Interviewer: The target is a GTP-binding protein from Acidaminococcus fermentans, with the sequence MTLTRVAVAHPLYLMRFLDLVTKSCFGRIPRAKGYLPCGNEWVRFDLVQDRWLISGFAPQEEARVTLIGTRLKEEAARSWFEGAEGAARSGL

The starting nanobody is QVQLVESGGGLVQPGGRLRLSCAASGFTSTIVETQWYRQSPGTERELVAAINRSGSSTDYGDSVKGRFTISRDNAKTTVYLEMNSLKPEDTATYYCSALTLFGLYWGRGTQVTVSS

The predicted pose of the binder on its target:
């Protein structure tokens, strides 16, 4: 599945998201990849099994977070990104 | 750390009604989604219902759609599962779980038994 219109305020939120992906919080996801706004910059990421990398990326027209696996929990993943943005605004 | 305590389970006749409650404490502001799961002996745990932080989105397992309703209070510290038209196959231990920014937390479960 692919999420669009998502962002994180800081790299630590994206790192947390990917950690939760490896812990099966959003389904069984052996592969994930994407690019999204991270504060004032764009980043890309790639996750394979329990490892992931994050790097800088050129600005894009639309964010894309693709989760590849089984028993995918799209609403939980979207809820996580919404919660992370709310937490950043509240200083959490 | 989030702690979850389920309540409202019990014995009920077929066609009956129960309301389960999941009370959250601790760092509850980090919760992004609350879920109800159930498990019968010898089976895998299955999703029953989920509700996001704002209450704007809900999800249900196919076997409970139209009979169960998940909701939350305005303080957003308690999540409810209204169970109507209960059937013997709804008999299970019901678990509350919370997806937070930092992890997934589980309650101890509450037993629901539907029997004549």

Designer: All structures and binding changes here are computed predictions, not laboratory measurements.

Interviewer: Numbering each chain sequentially, what happens with L104E in the nanobody's CDR3?

Designer: It is predicted to weaken binding greatly. Leu104 only grazes the target's Cys25, and with glutamate the model finds no reliable placement for the nanobody. Perhaps a charge is costly beside that fairly nonpolar residue. The starting design stays.

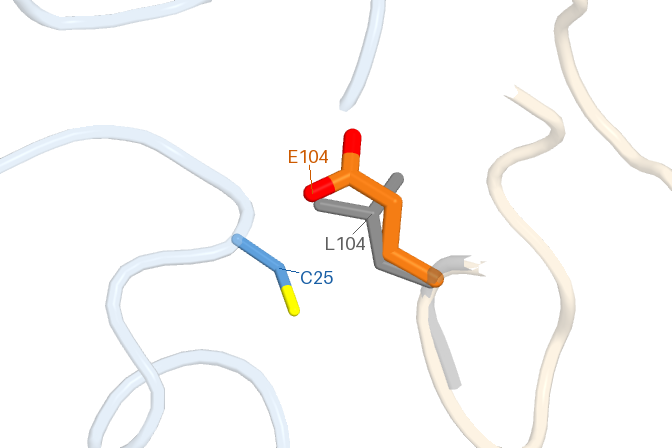
L104E laid onto the earlier design's pose near target Cys25, with the old side chain gray, the new one orange and target residues blue. These views use one predicted model apiece and draw its polar contacts as dashes; a bond that most other predictions lack is treated as absent in the text.

Interviewer: What about F102A, in the same loop?

Designer: This candidate is far inferior by the score and is dropped. Phe102 rests against the target's Arg16, a pairing that can suit an aromatic ring. Alanine removes the ring, but the resulting pose is too uncertain to show whether that is the cause.

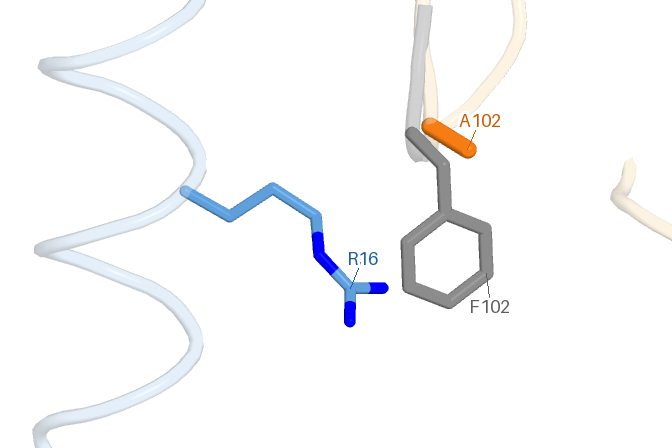
Close-up of F102A with target Arg16.

Interviewer: How does T30H/E33R/S56D fare, spanning CDR1 and CDR2?

Designer: It is predicted to strengthen binding greatly, and becomes the best design so far. Glu33 touched the target's Ala76 but put a negative charge near its Glu75. Arg33 removes that mismatch and lies along Glu75, Ala76 and Ser79. His30 brushes the target's Leu92, where threonine had no lasting contact, and position 56 has none before or after.

Elsewhere, the nanobody's Ser57 loses its hydrogen bond to Glu75, while its Asp59 moves against that residue despite their like charges. The charge reversal is a plausible contributor, but this candidate cannot separate the three mutations.

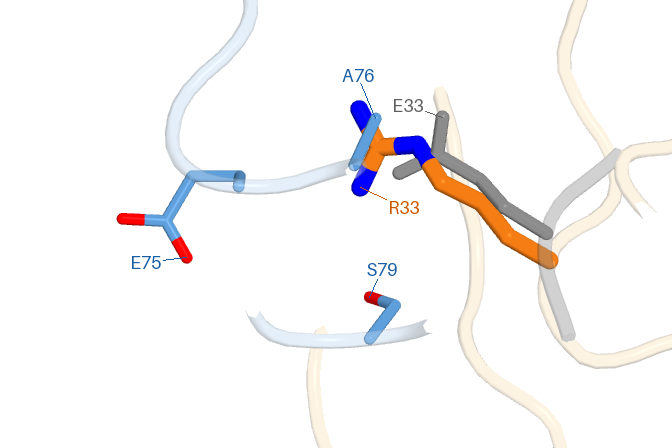
Close-up of E33R with target Glu75, Ala76 and Ser79.

Interviewer: And V32F/R53Y/F102G, one mutation in each CDR?

Designer: The combination is predicted to be very damaging, so we keep none of it. Val32 nestled against the target's Ser79, Trp80 and Gly83, Arg53 skimmed Gly83, and Phe102 met Arg16. Phenylalanine may be too bulky for valine's place, but with three changes and no trustworthy pose, the blame cannot be assigned.

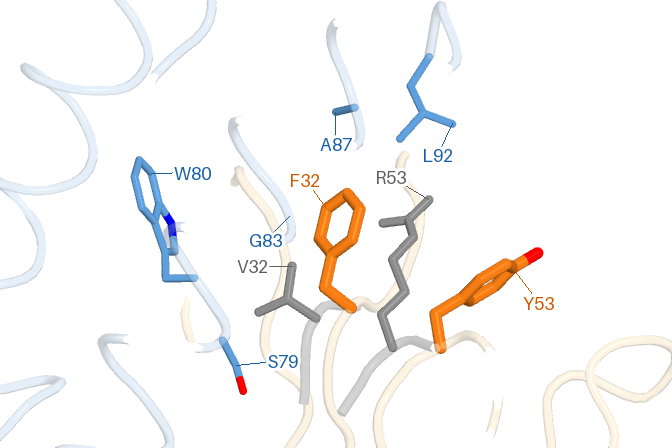
Close-up of V32F and R53Y with target Ser79, Trp80, Gly83, Ala87 and Leu92.

Interviewer: What does R53T/L99D/L104I do?

Designer: By the model, it is much less likely to bind, and it is set aside. Arg53 and Leu104 made only light contacts, whereas Leu99, in CDR3, sat against the target's Phe26 and Ala76. Aspartate would bring charge into that hydrophobic patch. That makes it a suspect, though it is not isolated and no dependable pose emerges.

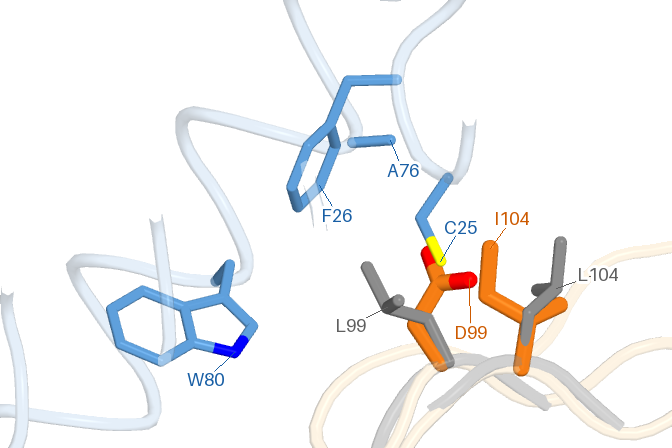
L99D and L104I laid onto the earlier design's pose, with target Cys25, Phe26, Ala76 and Trp80.

Interviewer: How about L101I, in CDR3?

Designer: It is predicted to be harmful, so leucine stays. Leu101 hydrogen-bonds through its backbone to the target's Trp80 and fits against Trp80 and Ala84. Isoleucine keeps the bond but loses the packing. The two are equally large and both hydrophobic, so shape probably matters: isoleucine branches closer to the backbone.

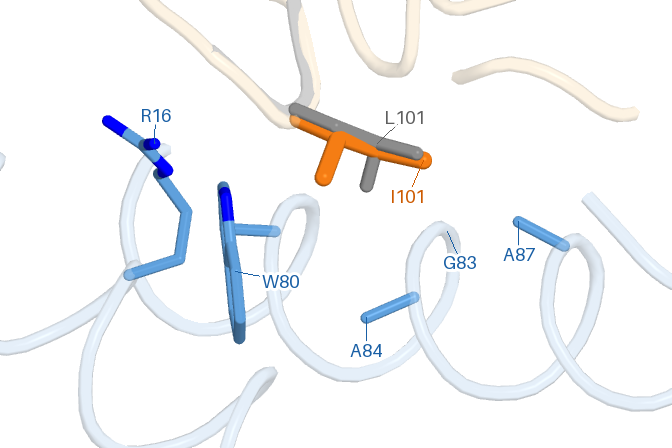
Close-up of L101I with target Arg16, Trp80, Gly83, Ala84 and Ala87.

Interviewer: What comes of R33Y, in CDR1?

Designer: Tyrosine is inferior by the score, and Arg33 remains. The ring covers the same target residues, Glu75, Ala76 and Ser79. The nanobody's framework Tyr37 gains a hydrogen bond to the target's Lys73, and Leu101 reaches the target's Gly83, but Asp59 leaves Glu75. Covering the surface seems insufficient, and the missing positive charge near Glu75 may be why.

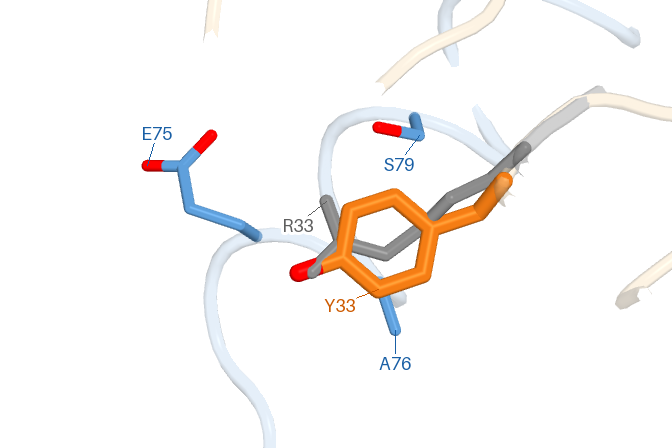
Close-up of R33Y with target Glu75, Ala76 and Ser79.

Interviewer: And R33Q?

Designer: Glutamine is predicted to weaken binding sharply and is not kept. It retains contact with the target's Ala76 and Ser79 and adds a hydrogen bond to Ser79, but no longer reaches Glu75. Being shorter than arginine and neutral, it apparently gives up more than the new bond returns.

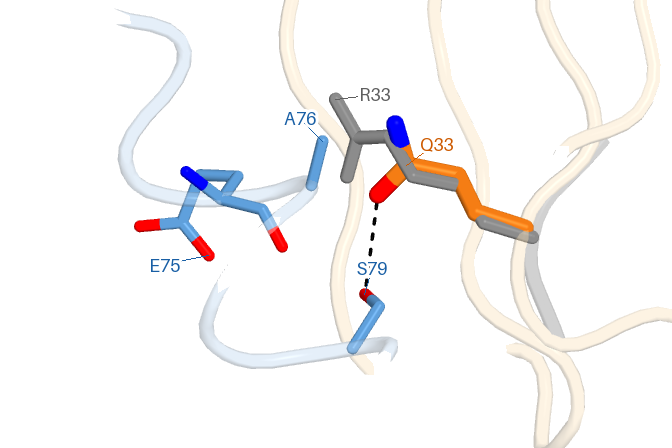
Close-up of R33Q with target Glu75, Ala76 and Ser79.

Interviewer: The nanobody's Asp59, in CDR2, sits near the target's Glu75. What does D59A do?

Designer: It is predicted to be very harmful, so aspartate stays. Removing a like charge might be expected to help, yet the model can no longer place the nanobody with confidence. Asp59 also leans on Glu75, and it might help position the nanobody's own Arg33, but the contacts do not really explain so large a loss.

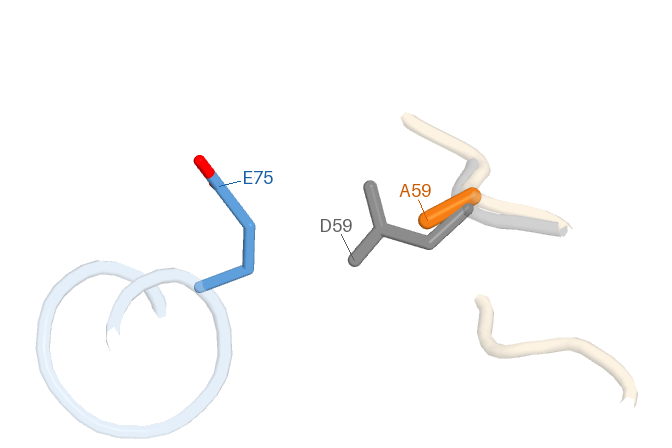
D59A laid onto the earlier design's pose, with target Glu75.

Interviewer: What about G103D, in CDR3?

Designer: It is predicted to be advantageous, and this candidate is now the best design so far. Gly103 had only a glancing contact with the target's Leu20. Aspartate forms a salt bridge with the target's Lys23, on the same helix. The gain probably comes from offering that lysine an opposite charge where there was no side chain.

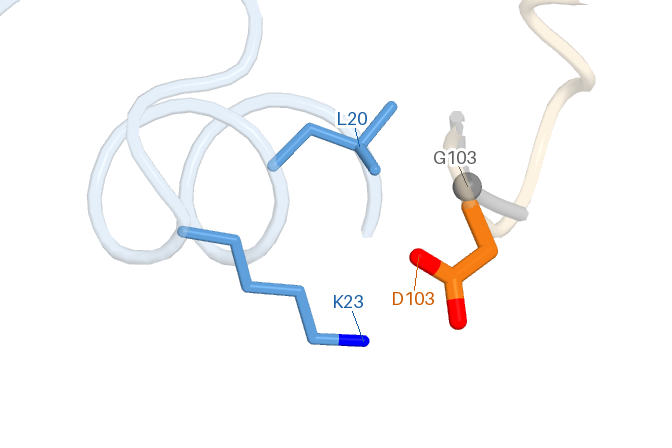
Close-up of G103D with target Leu20 and Lys23.

Interviewer: How does R33N compare?

Designer: It is far inferior by the score, so we keep arginine. Like glutamine, asparagine touches the target's Ala76 and Ser79 and hydrogen-bonds to Ser79, while losing Glu75. The nanobody's Ser57 regains its hydrogen bond to Glu75, but that evidently does not replace a long, positive side chain.

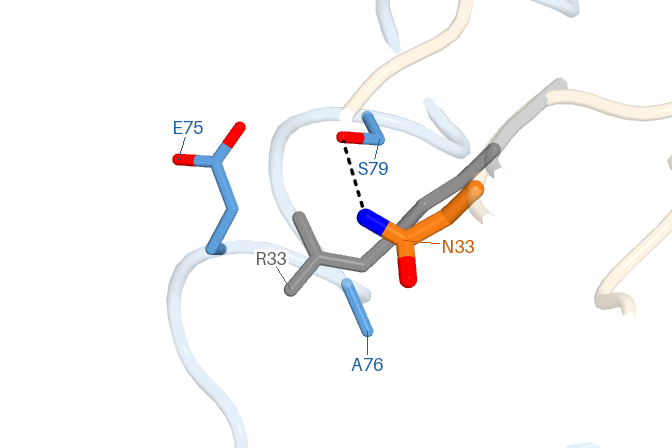
Close-up of R33N with target Glu75, Ala76 and Ser79.

Interviewer: And L101N?

Designer: The model makes it less likely to bind, and leucine is retained. Asparagine keeps the backbone bond and the contacts with the target's Trp80 and Ala84, adds a hydrogen bond to Trp80's backbone, and reaches Tyr13 and Gly83. The nanobody's Phe102 also gains contact with Tyr13 and a backbone hydrogen bond to Arg16.

However, the nanobody's Val32 comes away from Trp80 and Gly83, and its Asn52 loses a hydrogen bond to the target's Glu82. Local gains seem to be outweighed by a poorer fit elsewhere.

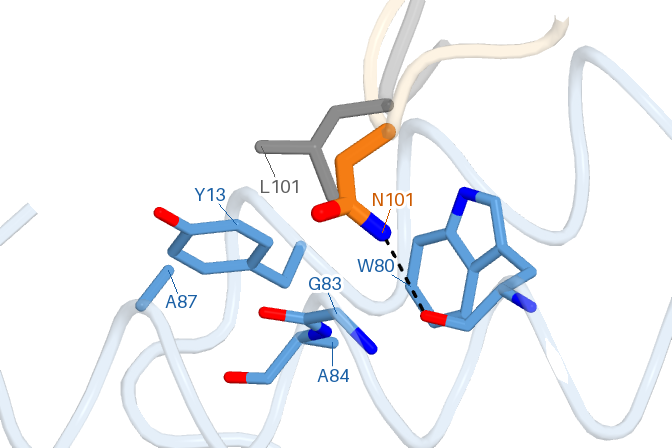
Close-up of L101N with target Tyr13, Trp80, Gly83, Ala84 and Ala87.

Interviewer: What is the outcome for R33L/N52A/D59N?

Designer: A large weakening of binding is predicted, and all three are discarded. Leu33 holds on to the target's Ala76 and Ser79 but not Glu75. Ala52, in CDR2, gives up asparagine's hydrogen bond to Glu82 and only brushes Ser79. Asn59 stays against Glu75 and adds a hydrogen bond to it. The result fits the other replacements of Arg33, though the individual effects are unknown.

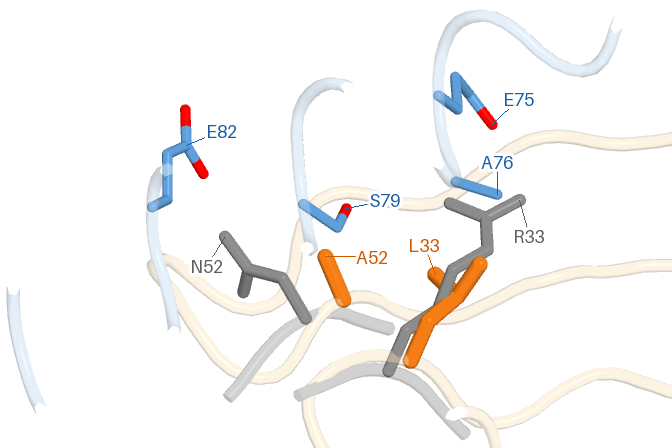
Close-up of R33L and N52A with target Glu75, Ala76, Ser79 and Glu82.

Interviewer: What does L99A do?

Designer: It is predicted to be severely damaging, so Leu99 stays. Leucine fills the space beside the target's Phe26 and Ala76, and with alanine no convincing pose remains. Since this mutation stands alone and adds no charge, it suggests that the position needs hydrophobic bulk.

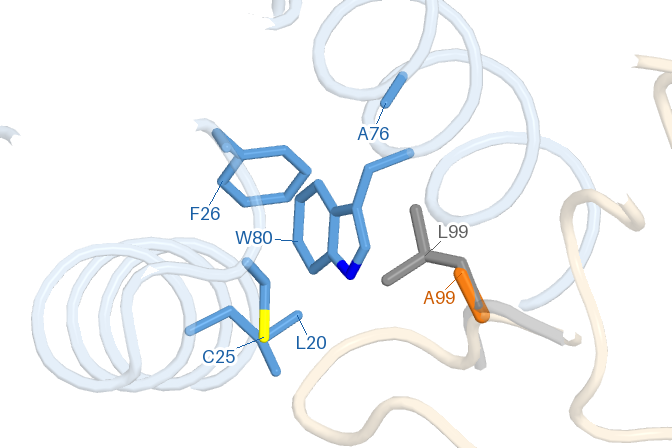
L99A laid onto the earlier design's pose, with target Leu20, Cys25, Phe26, Ala76 and Trp80.

Interviewer: How does F102S fare?

Designer: It is predicted to be helpful and gives a new best design so far. Serine gives up the ring's contact with the target's Arg16 and lightly touches Asp19, Leu20 and Lys23. The nanobody's Arg53 now settles against the target's Gly83 and Ala87, while Leu101 trades its packing against Trp80 for Ala87.

The gain may come from this resettling. Alanine here did very badly, as did the combination containing glycine, so small size alone is no explanation. Serine's hydroxyl may matter, or Asp103, which those candidates lacked, may make the ring dispensable.

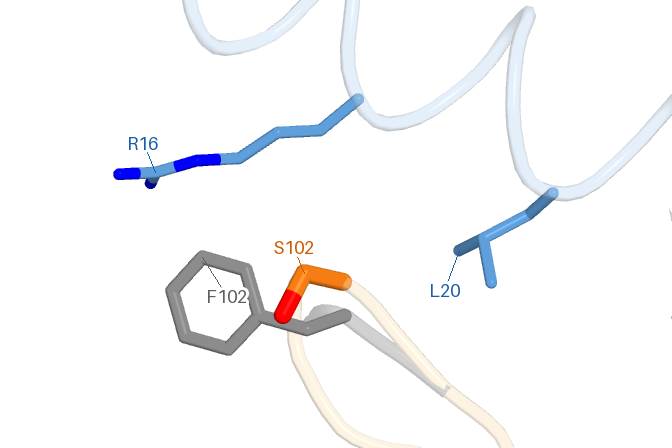
Close-up of F102S with target Arg16 and Leu20.

Interviewer: And D103I?

Designer: By the model, this candidate is far less likely to bind, and aspartate is kept. Isoleucine cannot form the salt bridge with the target's Lys23, and the pose becomes unreliable. Glycine lacked that bridge too and still allowed a pose, in a design with Phe102, so isoleucine's branched bulk may add to the cost.

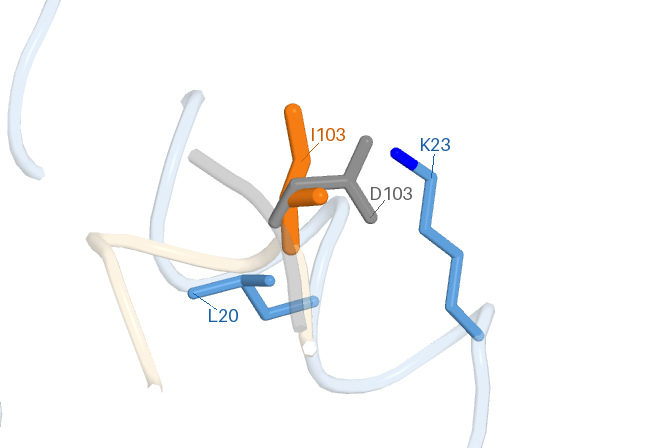
D103I laid onto the earlier design's pose, with target Leu20 and Lys23.

Interviewer: Which design is best overall?

Designer: The one carrying T30H/E33R/S56D/F102S/G103D. It is far superior to the start by the score, and its interface is predicted with confidence. Its sequence is QVQLVESGGGLVQPGGRLRLSCAASGFTSHIVRTQWYRQSPGTERELVAAINRSGDSTDYGDSVKGRFTISRDNAKTTVYLEMNSLKPEDTATYYCSALTLSDLYWGRGTQVTVSS

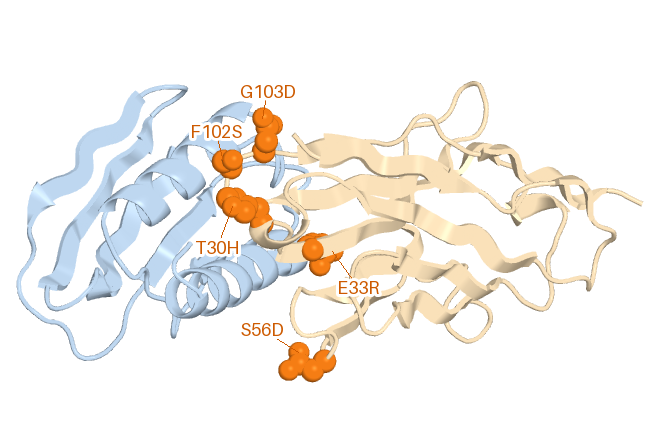
The whole final complex, with the target pale blue, the nanobody pale orange and the side chains that differ from the start as orange spheres.

Interviewer: What does this target want from a binder?

Designer: The predictions favor a hydrophobic core with matched charges around it. In the final model, the nanobody's Leu99 fits against the target's Phe26, Ala76 and Trp80. Leu101 bonds through its backbone to Trp80 and lies against Ala84 and Ala87, and Leu104 meets Cys25. Val32 covers Trp80 and Gly83, although it was never changed alone.

Around these, the model prefers a long, positive side chain at nanobody position 33, where arginine runs along the target's Glu75, Ala76 and Ser79, hydrogen-bonding to Ser79 and the backbone of Glu75. It prefers aspartate at 103, facing the target's Lys23, and in that setting serine over phenylalanine at 102. His30 and Arg53 add contacts whose separate value is untested.

The predictions argue against shrinking Leu99, putting isoleucine or asparagine at 101, placing glutamate at 104, or neutralizing positions 33 and 103. They also favor keeping Asp59 over alanine despite the nearby like charge. Extra hydrogen bonds repeatedly appear in inferior candidates, so a new contact has to be weighed against what it displaces.